The target was a peptide-methionine (R)-S-oxide reductase from Streptophyta, possibly a single domain of the full protein. Enzymes of this family repair oxidized methionine. The binding site combined strand residues with several loops, presenting nonpolar side chains alongside charged groups and exposed backbone.

The target sequence was: MGASQSSRDSSGGPSVSAEGAEFKSVSDTEWKEKLTDEQFYVTRQKGTERAFSGKYWNTKTAGIYECICCGTPLFNSITKFDSGTGWPSYYEVIGNNVKSESDWSIPFMPRTEVKCSKCDAHLGHVFDDGPPPTGKRYCINSASLNLKPSG

The starting design, a three-helix minibinder of 64 residues, was: RLEEVVENVERQAQTLPEEKRRKFAAAREEYAEELDEYTGGNPSDDAMDTFIAALRTALKKLQQ

Modelled complex:
């Protein structure tokens, strides 16, 4: 884990960062005020943007893709690749900032949902049809991301 | 279009030896039937991407 998670002693305080706990206490009403309707739909209601409609599916700009909700760095542009599917796709996450959960919303084709570790924003899904070195395709909604350009 | 992505996977599968081509075709038929049943013939983009992932995974396994 990127942060100290094991409860090794009580003098160090909680294993979860204060920023993560702060963002998880933010209500959907507060998020709705801060986010556009599409951003809220995607990140807080587990929506999926239409293919080829988002900001970032064909973006080549160098930089860091941050969570639109909390600003946590999620993906480095170096790991971005063209999946051909109309969503921004990455083969690797930054540190432990993206977490995975089972998704049975399509009962005969279960998937793995990916979320921001800090604020639980829905990002998209991860598949095993990706390129080396990881073999992973993180298929991410542009509406969950904010690109911070490096150049 | 996501349909063009499916077509591309199918074209790549045509380079497989005949035995493996038959295995891919069987998997594709099964996944396509399940998708059609669930969606009533009108898959969302999200469901199409899941189908694409299943096909690409099947192809990758057969290419090994």
């Amino acid at each position: 884990m990127g942060a100290s998670q094991s409860s090794r002693d009580s003098s160090g305080g909680p294993s979860v960062s204060a920023e993560g706990a702060e963002f998880k206490s933010v209500s959907d009403t507060e998020w709705k005020e801060k986010l556009t309707d599409e951003q809220f739909y995607v990140t807080r209601q587990k929506g999926t943007e239409r293919a080829f409609s988002g900001k970032y599916w064909n973006t080549k700009t160098a930089g860091i893709y941050e969570c639109i909700c909390c600003g946590t760095p999620l993906f480095n542009s170096i790991t971005k690749f063209d999946s051909g599917t109309g969503w921004p796709s990455y083969y690797e996450v930054i540190g432990n900032n993206v977490k995975s959960e089972s998704d049975w919303s399509i009962p005969f084709m279960p998937r793995t949902e990916v979320k921001c570790s800090k604020c639980d924003a829905h990002l998209g899904h991860v598949f095993d049809d990706g390129p080396p070195p990881t073999g992973k395709r993180y298929c991410i909604n542009s509406a969950s991301l904010n690109l911070k350009p490096s150049g | 279009r996501l349909e063009e992505v499916v077509e591309n996977v199918e074209r790549q599968a045509q380079t497989l030896p005949e035995e493996k081509r038959r295995k891919f075709a069987a998997a594709r038929e099964e996944y396509a039937e399940e998708l059609d049943e669930y969606t009533g013939g009108n898959p969302s983009d999200d469901a199409m991407d899941t189908f694409i992932a299943a096909l690409r995974t099947a192809l990758k396994k057969l290419q090994q």

Target and binder were modelled together by computer, so every structure and binding outcome here is a prediction and none is a measurement. In the starting model, the binder's first helix lay near target W87, its second met the target loop from S105 to M109, and its third crossed target R111, F127 and D129. All mutations were made in the binder, and each mutant was compared with the parent sequence, meaning the best design at that point.

The first mutant was E37K, at a second-helix glutamate that had no lasting contact with the target. In predicted binding, the parent sequence held a large advantage. The mutant could not be placed reliably on the target. The mutation reversed a charge, but the contacts offered no explanation for the result.

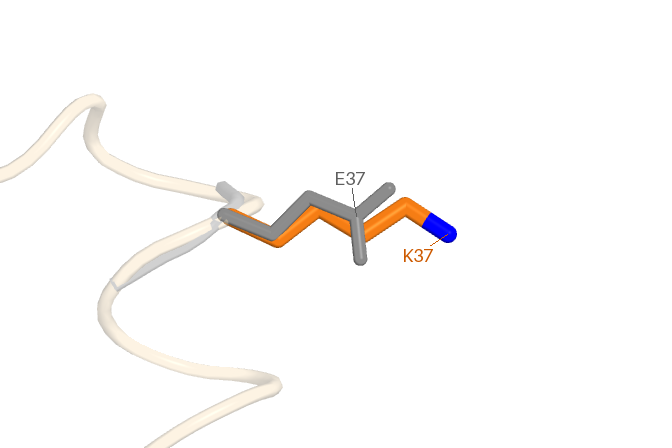
E37K overlaid on the parent's pose, with the old side chain gray and the new one orange; target residues, blue in these close-ups, are too distant to appear. These views use one predicted model apiece and draw its polar contacts as dashes; the text counts only contacts that most of the models share.

I52T changed a third-helix isoleucine that only grazed target D129. Introduced into the parent sequence, it produced a large loss in predicted binding. The threonine made no persistent target contact. So slight a contact hardly accounted for the loss; a smaller, polar residue that favors helices less may have disturbed the binder's own packing.

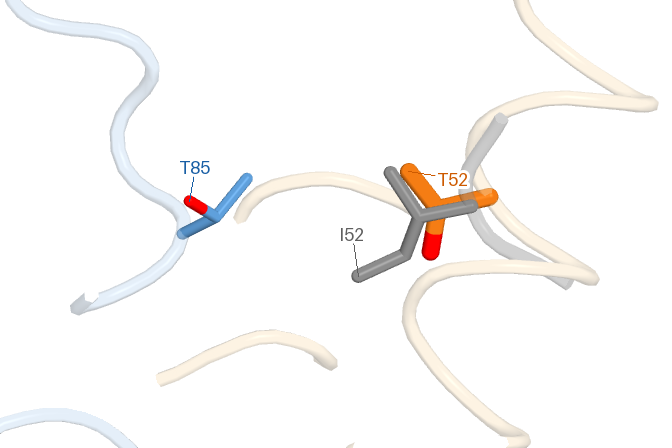
I52T beside target T85.

R28K+E37K+D46E+A47E altered the second and third helices. Binder R28 and E37 had no stable target contacts, A47 brushed target I106, and D46 packed against target T48 and formed a salt bridge with target R111. The calculation placed this mutant far below the parent sequence. No dependable complex emerged. E37K had done the same alone, so little could be learned about the other three mutations.

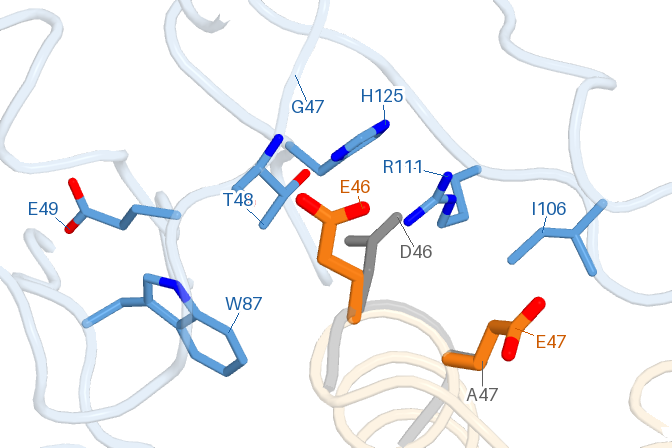
D46E and A47E overlaid on the parent's pose, near target T48, I106 and R111.

R56H replaced a third-helix arginine that hydrogen-bonded to the backbone of target S83 and both packed against and formed a salt bridge with target D129, while lying near the like-charged target R137. The predicted comparison strongly favored the parent sequence. The mutant's position on the target was uncertain. Histidine is shorter than arginine and mostly neutral, so it probably could neither reach the same partners nor complement the aspartate's charge.

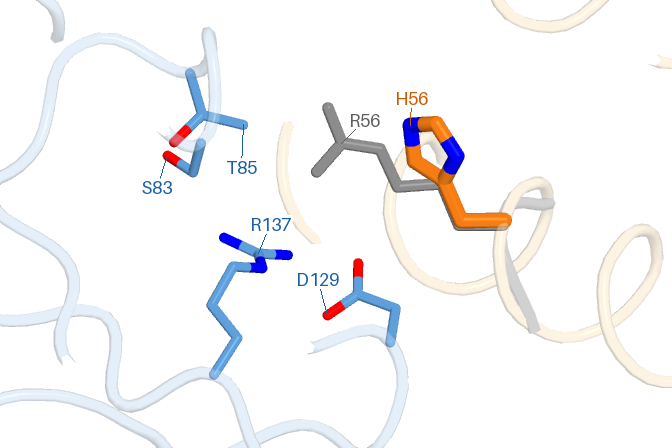
R56H overlaid on the parent's pose, near target S83, D129 and R137.

Y38L changed the second-helix tyrosine that rested on target I106 and P107 and hydrogen-bonded to the backbone of target S105. It caused a large drop in computed binding, and no convincing pose was found. Leucine is hydrophobic but lacks tyrosine's reach, flat ring and hydroxyl group, which suggested that nonpolar character alone was insufficient against this loop.

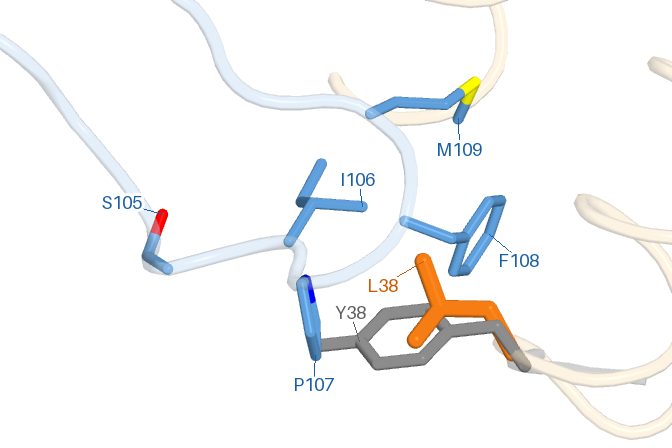
Y38L overlaid on the parent's pose, beside the target loop from S105 to M109.

V5A+E34Q+Y38F+A53V involved all three helices. Binder V5 had lightly touched target G84, E34 had packed on target F108, Y38 had held target S105 to P107, and A53 had lain against target F127. The mutant was predicted to fall far below the parent sequence. Q34 and V53 kept their predecessors' contacts, while A5 made none. F38 packed along target S105 to F108 but could not form the hydrogen bond. Elsewhere, binder L35 and A54 gained contacts with target F108 and M109, respectively, but L2 left target T85, and R56 lost its bond to target S83 and its packing on target D129. The weakened hold of R56 may have mattered, although no single mutation could be blamed.

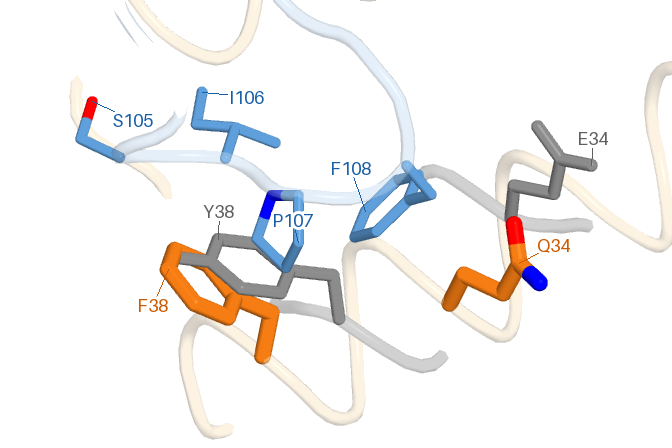
Y38F and E34Q beside target S105, I106, P107 and F108.

A54M lengthened a third-helix alanine that had no regular contact with the target. Here the predicted advantage went to the mutant, which became the parent sequence. The new methionine packed on target M109. Its long, flexible, nonpolar side chain probably bridged a gap that alanine left open, burying more hydrophobic surface.

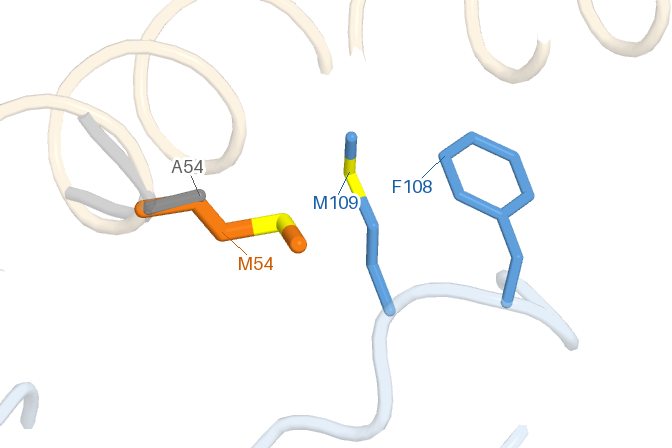
A54M beside target F108 and M109.

E34V+D46H+R56H+T57R was made in this new parent. Binder E34 had packed on target F108, D46 had hydrogen-bonded to target T48 and paired with target R111, R56 had engaged target S83 and D129, and T57 had skimmed target D128 and D129. Together the mutations produced a large predicted loss of binding. The complex could not be modelled with confidence. Removing the charged partners of both target R111 and D129 was a plausible cause, though R56H alone had already been very damaging.

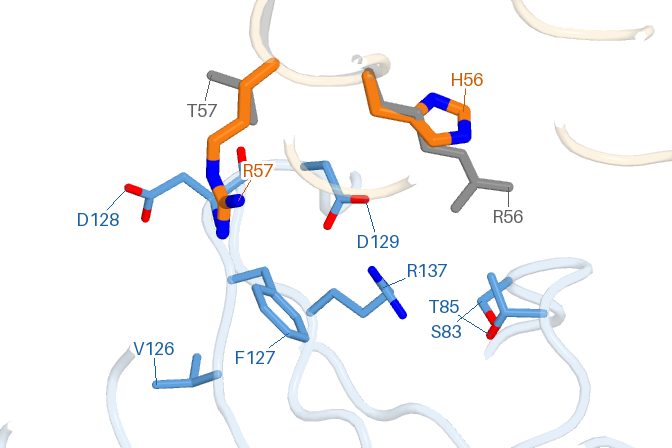
R56H and T57R overlaid on the parent's pose, near target S83, D128, D129 and R137.

L2V shortened a first-helix leucine that packed on target A51, T85 and W87. The prediction put it below the parent sequence. Valine maintained none of these contacts, and new packing of binder V5 on target G84 did not compensate. Leucine's extra length was probably needed to reach this largely nonpolar patch.

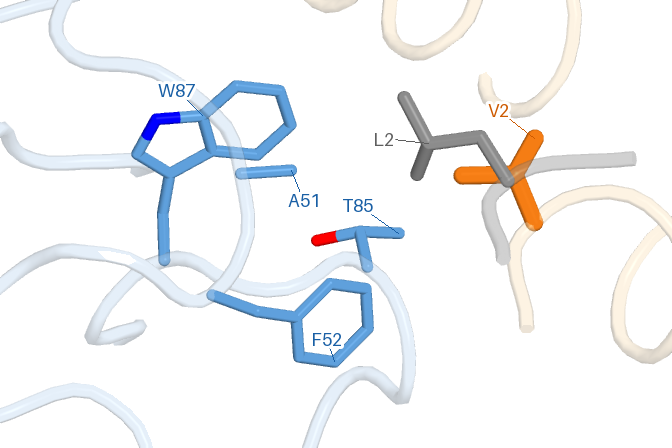
L2V beside target A51, F52, T85 and W87.

E37K+T39S+D49G+A58V changed three positions without persistent target contacts, together with third-helix D49, which packed on target W87 and formed a salt bridge with target R137. In modelled binding the mutant had the advantage, and all four mutations passed into the parent sequence. G49 only grazed target W87, and the other three new residues stayed clear of the target. Binder Y31 now packed on target M109, K60 hydrogen-bonded to the backbone of target G135, and D45 exchanged packing on target A51 for packing on target R50. Removing the aspartate's side chain may have let the binder settle differently, but no mutation could be credited individually. The salt bridge was evidently dispensable here, and the earlier penalty for E37K depended on the surrounding sequence.

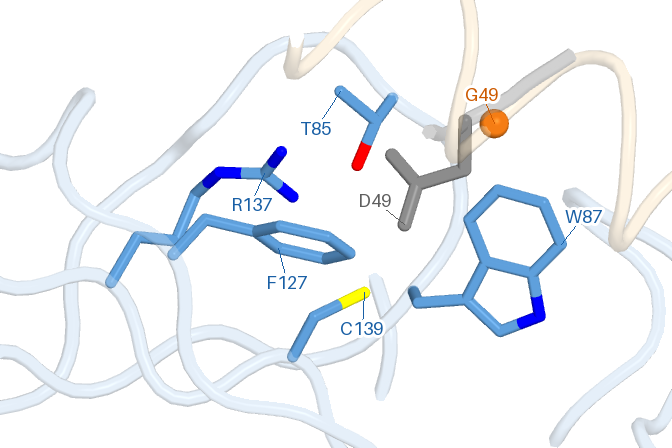
D49G near target W87, F127 and R137.

F51H replaced a third-helix phenylalanine that packed on target M109. It produced essentially no net change in predicted binding, and the parent sequence was retained. Histidine packed on the same methionine, suggesting that a smaller, more polar ring could provide the contact about equally well.

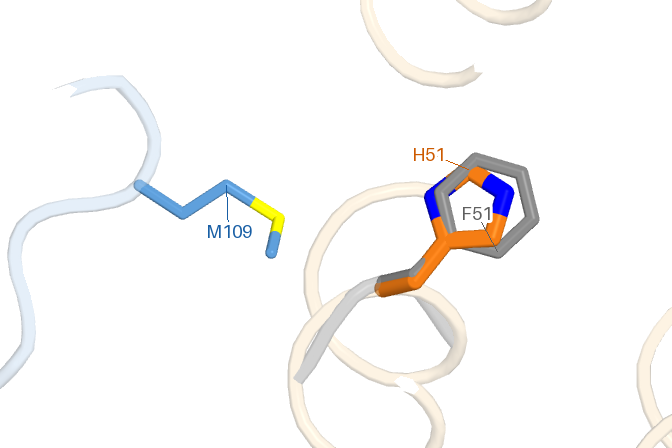
F51H beside target M109.

E34Y put an aromatic ring in place of the second-helix glutamate lying against target F108. The calculation placed it about level with the parent sequence, which was kept. Tyrosine also packed on target F108. Binder L35 moved from target F108 to M109 and T50 gained target I106, while Y38 lost its contact with target F108 and its hydrogen bond to target S105. Gains and losses appeared to cancel, and that hydrogen bond was apparently not essential.

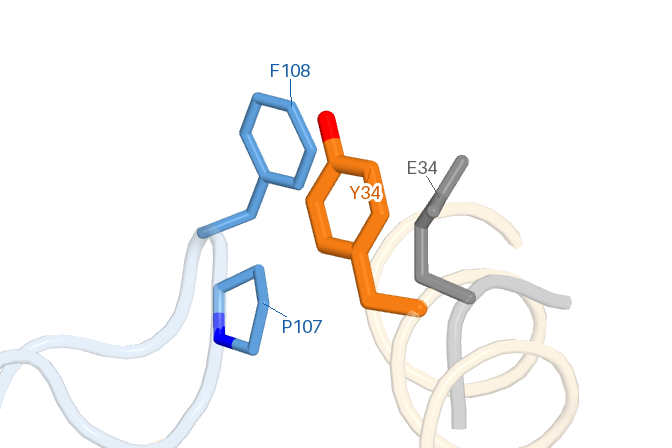
E34Y beside target P107 and F108.

R1D+D45E+D46E+I52S changed the binder's N-terminus and third helix. R1 had packed on target F52, and D45 had packed on target R50 and W87 while hydrogen-bonding to the backbone of target A51. D46 had bonded to target T48 and R111, and I52 had just reached target T85. The parent sequence was favored by a wide predicted margin. No trustworthy pose was obtained. Lengthening two adjacent aspartates may have spoiled their fit, and serine at position 52 recalled the costly threonine, but these effects could not be separated.

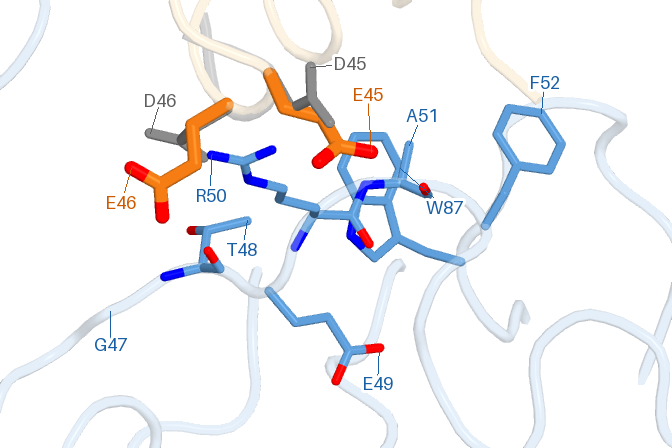
D45E and D46E overlaid on the parent's pose, near target T48, R50, A51 and W87.

T15Q+E34G+D46E+A47L again spanned all three helices. Binder T15 had no lasting target contact, E34 lay on target F108, D46 engaged target T48 and R111, and A47 lightly touched target I106 and M109. The combination left computed binding about unchanged and was not carried forward. Q15 stayed off the target and G34 scarcely met target F108. E46 preserved both the hydrogen bond and the salt bridge, so glutamate could serve at this position. Binder L47 and T50 packed on target I106 as Y38 left it, and D45 regained packing on target A51. The added packing may have offset what was lost.

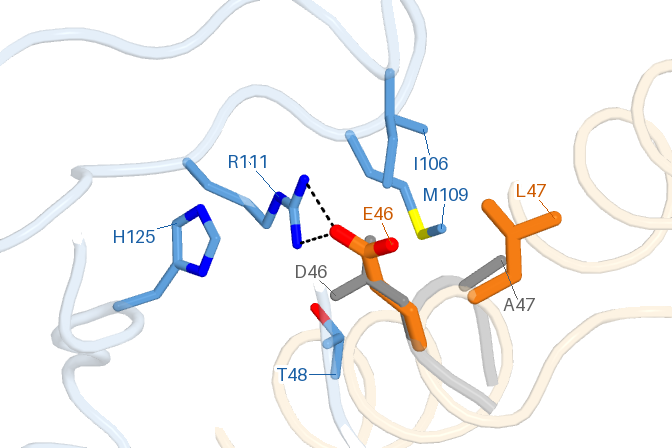
D46E and A47L near target T48, I106, M109 and R111.

N8D+E34A+D46E+M54A changed first-helix N8, which had no stable target contact, and the binder residues contacting target F108 (E34), T48 and R111 (D46), and M109 (M54). The mutant was predicted to lie far below the parent sequence. The binder shifted on the target, and none of the four new residues held a contact. Binder R56 also lost its salt bridge to target D129, and K60 its bond to target G135. The result agreed with the earlier benefit of M54, although its removal was only one possible cause.

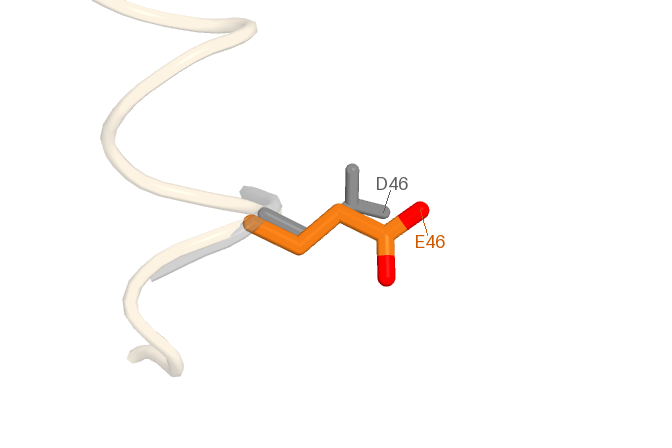
D46E with the parent binder overlaid on the mutant's pose, where no target residue is near enough to appear.

L2E+E34M+L35F+D46E replaced binder L2, which packed on target A51 and W87, E34 and L35, which both packed on target F108, and D46, the partner of target T48 and R111. Predicted binding greatly favored the parent sequence. M34 and F35 kept contact with target F108, F35 and T50 reached target I106, V5 met target F52, and R56 bonded to the backbone of target D129. However, binder E2 retained only target A51, D45 lost target W87 and its hydrogen bond, and F51 left target M109. Binder E46 kept its salt bridge but lost target T48 and approached the like-charged target D103. A charge at the nonpolar patch and repulsion between the acids may both have contributed.

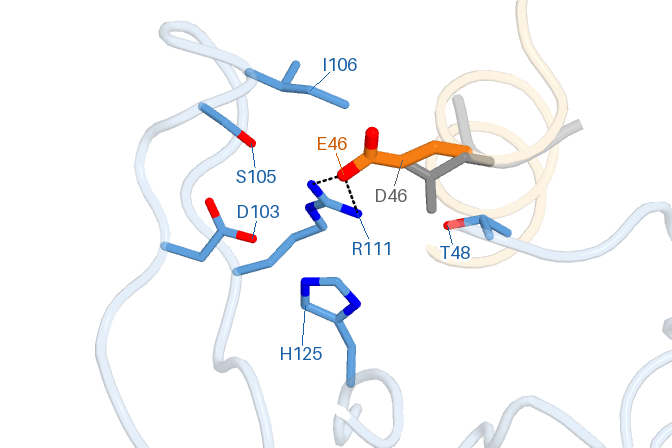
D46E near target T48, D103 and R111.

The best design overall carried E37K+T39S+D49G+A54M+A58V. It had a confidently modelled interface and was predicted to bind far better than the starting design.

Its sequence was: RLEEVVENVERQAQTLPEEKRRKFAAAREEYAEELDKYSGGNPSDDAMGTFIAMLRTVLKKLQQ

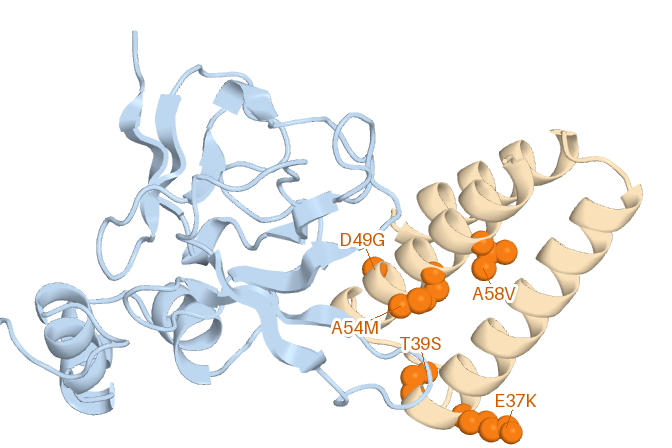
The final complex, with the target pale blue, the binder pale orange and the side chains that differ from the start shown as orange spheres.

For this target, the predictions favored hydrophobic side chains with enough reach: leucine at binder position 2 against target A51 and W87, tyrosine at 38 against the target's S105 to F108 loop, and methionine at 54 against target M109. They also favored arginine at 56, facing target S83 and D129. The better models kept an acid at 46 paired with target T48 and R111, where glutamate was tolerated in only one combination. Further support came from binder D45 and K60 bonding to target backbone, T50 on target M109 and R111, and A53 on target F127, though their contributions were never isolated. Positions 34 and 51 accepted alternatives, and position 49 did not need its salt bridge. The predictions argued against shortening the side chains at 2, 38 or 56, making position 52 small and polar, and assuming that a residue without target contacts could be changed freely.